# Tuning a nanobody against Dictyostelium thioredoxin-5

The target is putative thioredoxin-5 from Dictyostelium discoideum.

Target sequence: MYKEPKNESEYEAELKNAPVAVVYLTATWCGPCRAIAPVFTNISNAPENSKITFFKVDVDALKKLPVCESLQGVPTFIAYRNGEEQERFSGANKVALENMVKKLL

Starting nanobody, numbered sequentially rather than by an antibody scheme: EVQLVESGGGLVQAGGSLRLSCAASGFTFSDYEMGWYRQAPGKQRVVVASIKADGIISYANSVKGRFTISRDNAKNTVYLQMNSLKPEDTAVYYCARLRETPEVILFSWGQGTQVTVSS

The structures and binding effects are all predictions, drawn from evaluating modelled interfaces rather than from measurement.

## Round 1: P102F, L106N, F107L

What happens when the binder's CDR3 loop takes P102F, L106N and F107L together?

Prediction: The trio is predicted to diminish binding sharply and is discarded. Originally, binder Pro102 and Leu106 only graze the target, while Phe107 rests against target Trp29, Leu71, Gln72, Gly73 and Val74, sharing a backbone hydrogen bond with Gln72. The variant cannot be placed reliably. Losing the aromatic ring is a plausible cause, though no substitution is isolated.

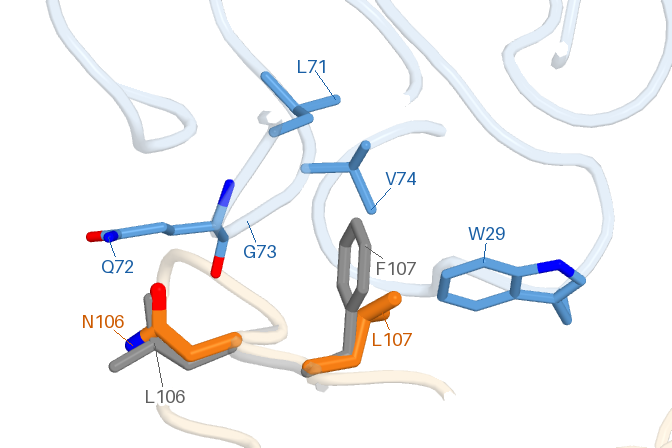
F107L and L106N beside target Trp29 and Leu71 to Val74, with old side chains gray, new ones orange and target residues blue. These views use one predicted model apiece and draw its polar contacts as dashes; the description keeps to bonds found in a majority of the models.

## Round 2: E100M, V104D, I105L

How does CDR3 respond to E100M, V104D and I105L?

Prediction: Binding is predicted to diminish slightly, so the starting design remains the template, the base for further substitutions. Binder Val104 lies against target Gly73 and Gly91, whereas Asp104 merely brushes target Pro32. Binder Ile105 contacts target Trp29, Cys30 and Pro32 and bonds to the Val74 backbone; as the nanobody shifts, Leu105 instead takes over binder Glu103's bond to target Ala92. Binder Met100 has no lasting contact. A charge at 104 may suit this glycine-lined surface poorly.

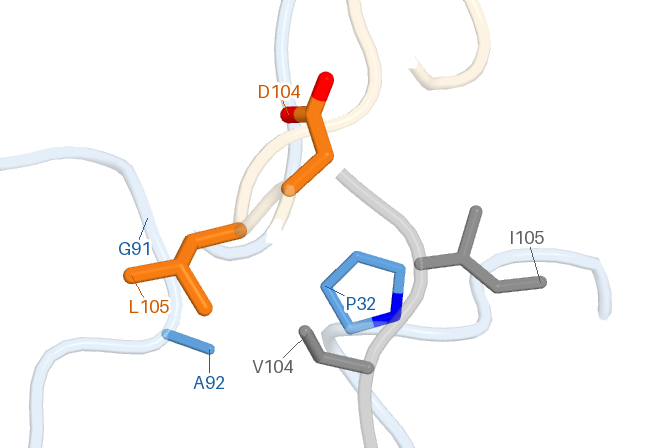
I105L and V104D near target Pro32, Gly91 and Ala92, with the old binder superimposed on the new pose.

## Round 3: I56S

Does I56S, in the binder's CDR2, matter?

Prediction: Predicted binding is essentially unchanged, and the template keeps Ile56. Neither isoleucine nor the smaller, polar serine engages the target consistently. An added contact between binder Val104 and target Ser90 brings no evident benefit.

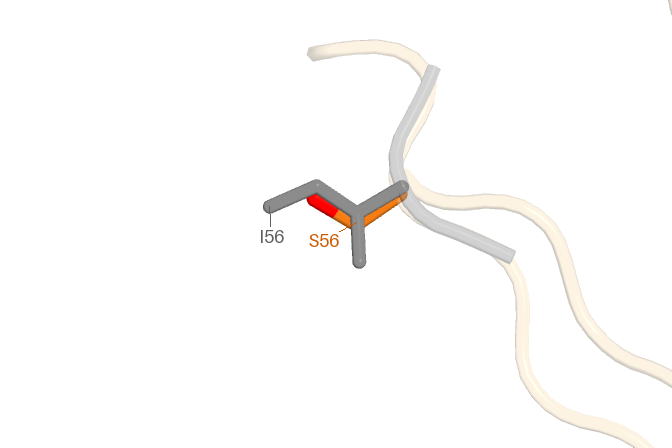
I56S, with no target residue near enough to show.

## Round 4: S58K, A102 for Pro102, and L106R

What follows from S58K in CDR2, combined with P102A and L106R in CDR3?

Prediction: The set is predicted to boost binding, and all three substitutions enter the template. Binder position 58 still has no stable contact, and Ala102 grazes target Pro32 as proline does. Binder Arg106 extends leucine's light touch on target Gln72 and Gly73 to Ser90, while binder Gln44 gains contact with target Asp58. These modest differences do not reveal which substitution helps.

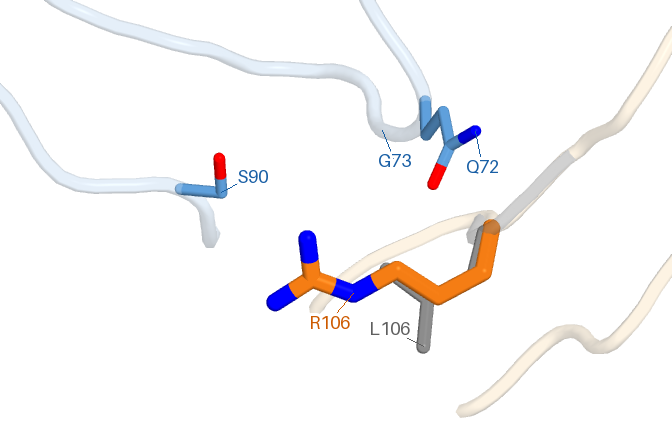
L106R beside target Gln72, Gly73 and Ser90.

## Round 5: I105Y

What does a hydroxyl-bearing aromatic ring do in I105Y?

Prediction: It leaves predicted binding about level, and Ile105 stays. Binder Tyr105 keeps the contacts with target Trp29 and Cys30 and the backbone bond to Val74, but loses Pro32. The binder's framework trades interactions: Gln44 and Arg45 gain hydrogen bonds to target Thr28 and Asp60, while binder Tyr37, Gln39 and Gln44 release target Trp29, Asp60 and Asp58, respectively. These changes may cancel.

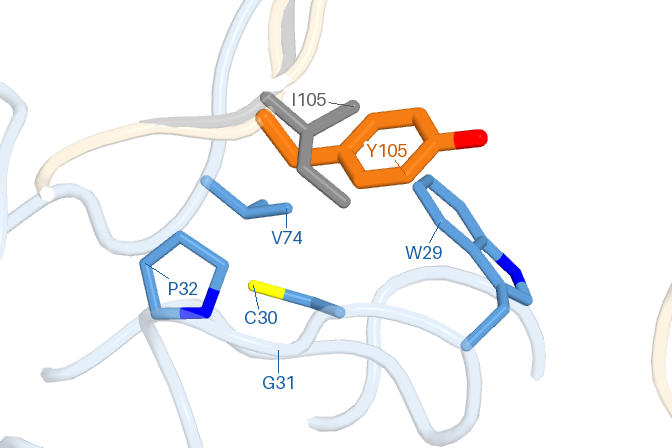
I105Y among target Trp29, Cys30, Gly31, Pro32 and Val74.

## Round 6: E103H

How does E103H, which removes a negative charge from CDR3, fare?

Prediction: It is predicted to diminish binding slightly and is dropped. Binder His103 preserves glutamate's backbone hydrogen bond with target Ala92. Farther away, binder Gln39 loses its bond to the target's Asp60 backbone, and binder Gln44 leaves target Asp58, so the cost may be indirect.

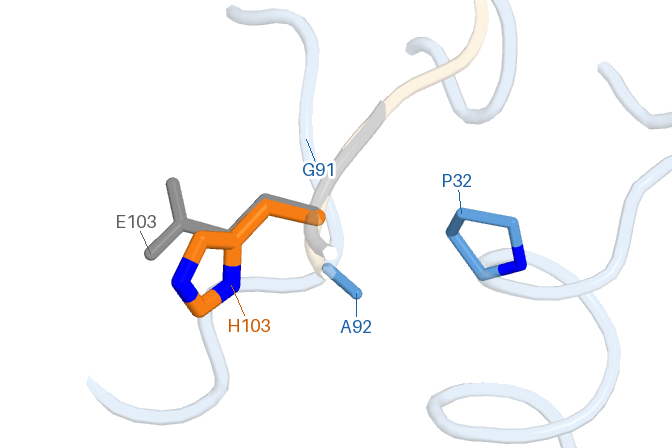
E103H near target Pro32, Gly91 and Ala92.

## Round 7: E103G

And if E103G removes that side chain altogether?

Prediction: Glycine is predicted to diminish binding, so the template retains Glu103. The backbone bond to target Ala92 survives, but binder Val104 moves from target Gly91 to Ser90, binder Gln44 loses target Asp58, and binder Arg45 approaches the similarly charged target Lys63. Glycine's flexibility may let the loop settle less favorably.

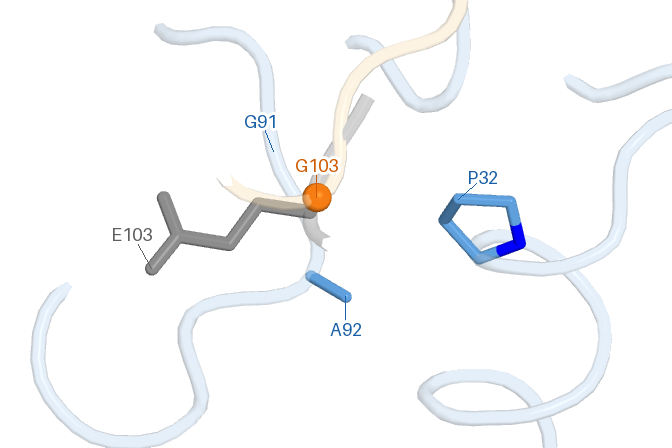
E103G alongside target Pro32, Gly91 and Ala92.

## Round 8: I105V

What is the effect of trimming one carbon with I105V?

Prediction: Binding is expected to stay about the same, and the template is unaltered. Like isoleucine, binder Val105 nestles against target Trp29, Cys30 and Pro32 and pairs with the Val74 backbone. The smaller branched hydrophobe apparently does the same job.

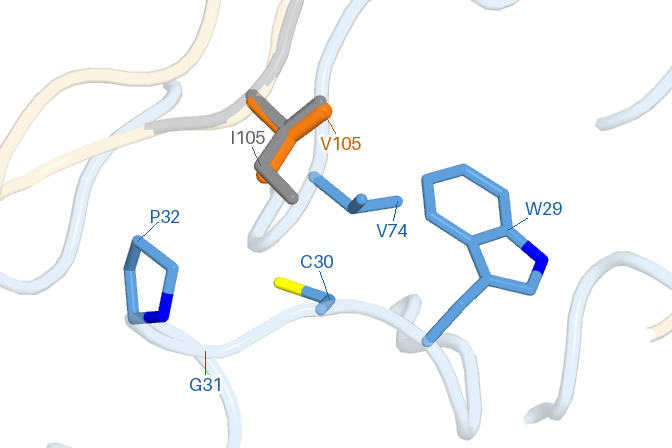
I105V with target Trp29 to Pro32 and Val74.

## Round 9: E100K

What comes of reversing a CDR3 charge with E100K?

Prediction: The reversal is predicted to boost binding, and Lys100 joins the template. Binder Glu100 only skims target Gly31 and Pro32, and lysine finds no persistent partner, so the contacts do not explain the gain. Longer-range electrostatics or loop shape might contribute.

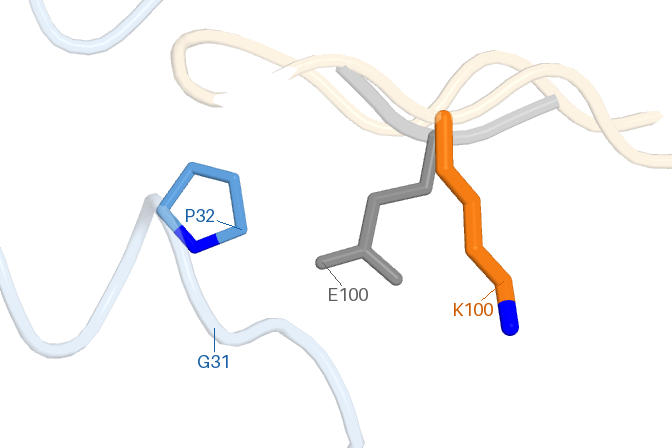
E100K near target Gly31 and Pro32.

## Round 10: K58S, A102P, R106L

With Lys100 in place, what if K58S, A102P and R106L restore the binder's original residues?

Prediction: This is predicted to diminish binding greatly, and the template stands. In the template, Lys58 has no regular partner, while Ala102 and Arg106 touch the target only lightly, yet the variant has no dependable docking arrangement. Those faint contacts cannot account for so large a loss.

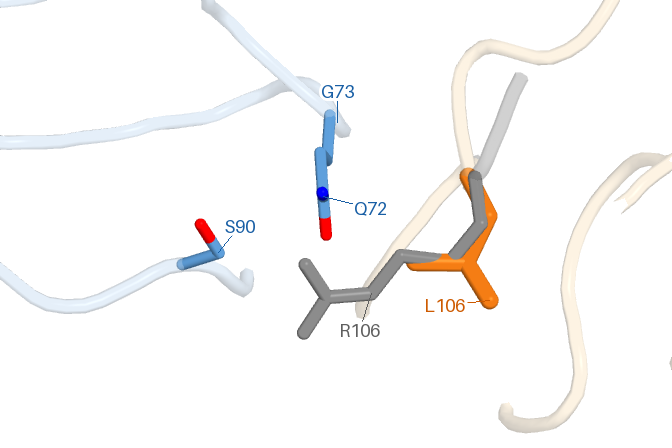
R106L beside target Gln72, Gly73 and Ser90.

## Round 11: D54S, R99E, A102P

How does A102P behave when its companions are D54S and R99E?

Prediction: Modelled binding holds steady, and none is carried forward. Binder positions 54 in CDR2 and 99 in CDR3 lack sustained contacts before and after, and Pro102 brushes target Pro32 much as alanine does. Proline therefore seems tolerable, at least in this company.

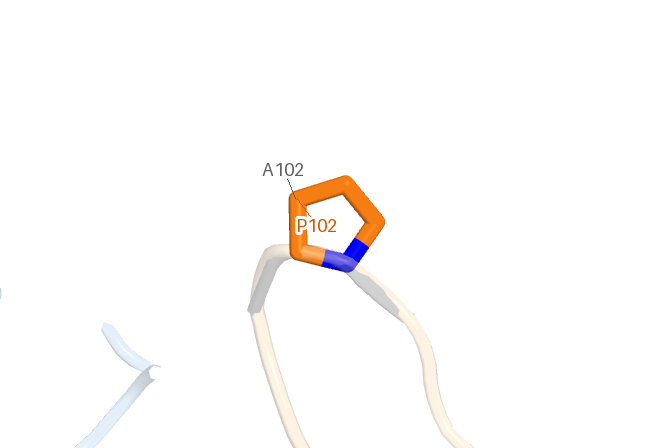
A102P, with no target residue within drawing distance.

## Round 12: R106L

What does R106L do by itself?

Prediction: It makes little difference to predicted binding, so Arg106 remains. Binder Leu106 still skims target Gln72 and Gly73 but no longer Ser90. Binder Tyr94 loses a hydrogen bond to target Lys63, and binder Val104 leaves target Gly73. Round 10's loss may thus involve K58S or the combination of reversions.

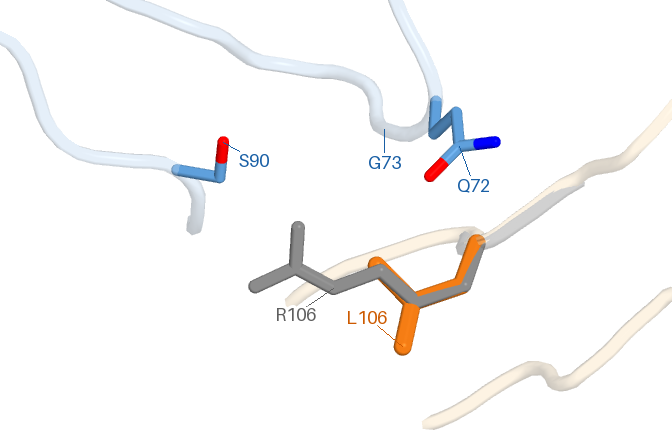
R106L with target Gln72, Gly73 and Ser90.

## Round 13: K100R, A102P, E103D

Where do the charge-preserving substitutions K100R and E103D lead, together with A102P?

Prediction: They are predicted to diminish binding and are set aside. Binder Arg100 grazes target Trp29, binder Pro102 stays peripheral, and binder Asp103 adds packing against target Gly91 and Ala92 while keeping its backbone bond. However, binder Gln39 and Tyr94 lose hydrogen bonds to target Asp60 and Lys63, and binder Val104 loses target Gly73. The losses may outweigh the new contacts.

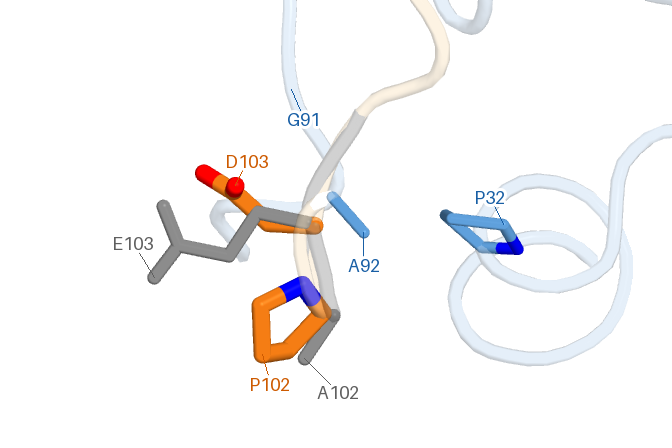
E103D and A102P near target Pro32, Gly91 and Ala92.

## Round 14: T101S, A102W, F107E

What do T101S, A102W and F107E do to the interface?

Prediction: Binding is predicted to diminish steeply, and the template is kept. Binder Thr101 and Ala102 scarcely reach target Pro32, whereas binder Phe107 covers target Trp29 and Leu71 through Val74. The variant's placement is uncertain. A carboxylate probably suits that largely nonpolar patch badly, although the bulky tryptophan could also interfere.

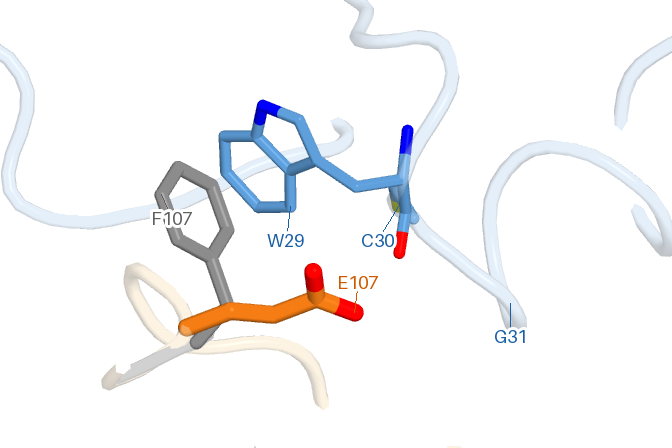
F107E near target Trp29, Cys30 and Gly31, with the old binder overlaid on the new pose.

## Round 15: A102I

Does a larger hydrophobic side chain, through A102I, change anything?

Prediction: Computed binding is much the same, and Ala102 stays. Binder Ile102 makes only the glancing contact with target Pro32 that alanine makes, suggesting its extra carbons find little surface to cover.

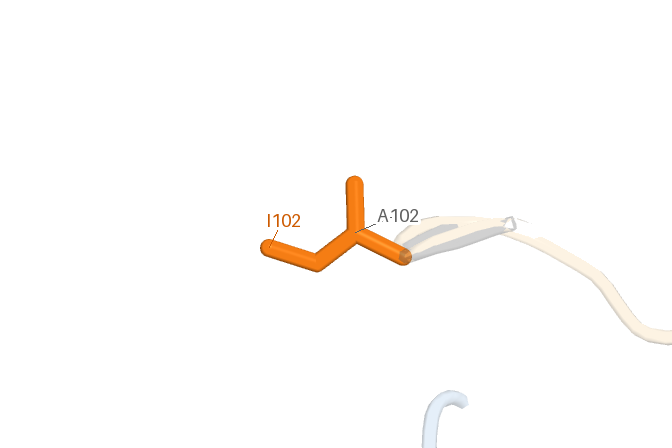
A102I, with no target residue close enough to appear.

## Round 16: I105F

How does the plain aromatic ring of I105F compare with isoleucine?

Prediction: Phenylalanine is predicted to boost binding and becomes part of the template. Binder Phe105 gives up target Pro32 but keeps Trp29, Cys30 and the backbone bond to Val74, and binder Arg45 gains a backbone hydrogen bond to target Asp60. Tyrosine does all this too, yet sheds framework contacts along the way. Perhaps a ring suits the flat face of target Trp29, provided there is no hydroxyl to accommodate.

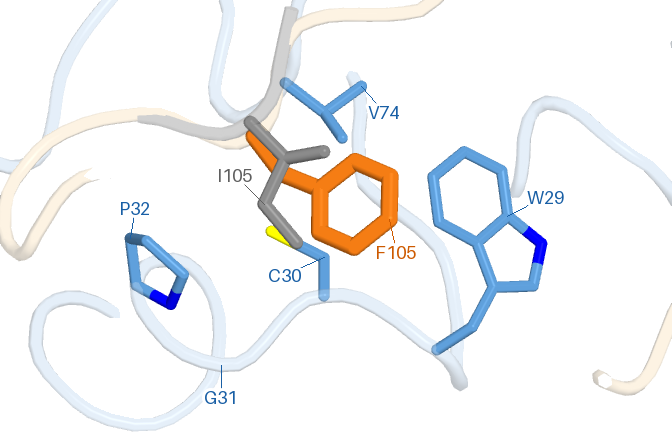
I105F among target Trp29, Cys30, Gly31, Pro32 and Val74.

## Round 17: F107N

What happens when F107N exchanges a ring for a small polar amide?

Prediction: This single substitution is predicted to diminish binding severely, so Phe107 is retained. Its ring spans target Trp29 and Leu71 through Val74, and with asparagine no trustworthy bound arrangement emerges. Broad hydrophobic coverage appears essential here, consistent with the leucine and glutamate variants in rounds 1 and 14.

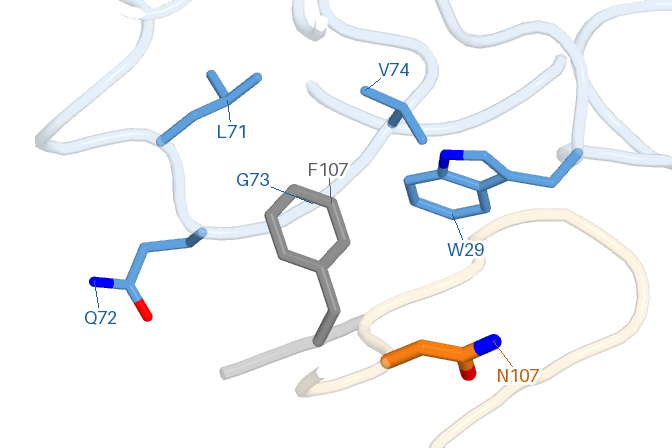
F107N beside target Trp29, Leu71, Gln72, Gly73 and Val74.

## The design with S58K, E100K, P102A, I105F and L106R

The best design overall comes from round 16 and is predicted to bind far better than the starting nanobody, with a confidently modelled interface.

Final sequence: EVQLVESGGGLVQAGGSLRLSCAASGFTFSDYEMGWYRQAPGKQRVVVASIKADGIIKYANSVKGRFTISRDNAKNTVYLQMNSLKPEDTAVYYCARLRKTAEVFRFSWGQGTQVTVSS

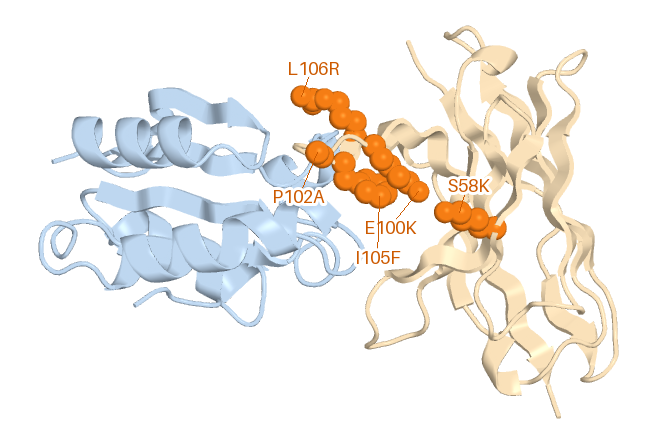
The whole complex, with the target pale blue, the binder pale orange and side chains differing from the start as orange spheres.

## What this target wants from a binder

The predictions favor hydrophobic packing around target Trp29, supplied by binder Phe105 and Phe107 with framework Tyr37 and Trp109. Position 107 appears to need its ring, since every variant lacking it fares far worse. Position 105 is more forgiving: isoleucine, valine and tyrosine are comparable, and phenylalanine leads.

Backbone hydrogen bonds align binder residues 103, 105 and 107 with target Ala92, Val74 and Gln72. Along this stretch, the models prefer glutamate to histidine or glycine at binder 103, and support keeping nonpolar Val104, though it is replaced only in combination. The framework adds a polar patch, with binder Arg45 forming a salt bridge to target Asp60, and binder Gln39 and Tyr94 hydrogen bonding to target Lys63.

Beyond the main contacts, the predictions favor binder Lys100 and the set of Lys58, Ala102 and Arg106, for reasons the contacts leave unclear. They argue against reverting that set together, putting glycine at 103, or making 107 small or polar.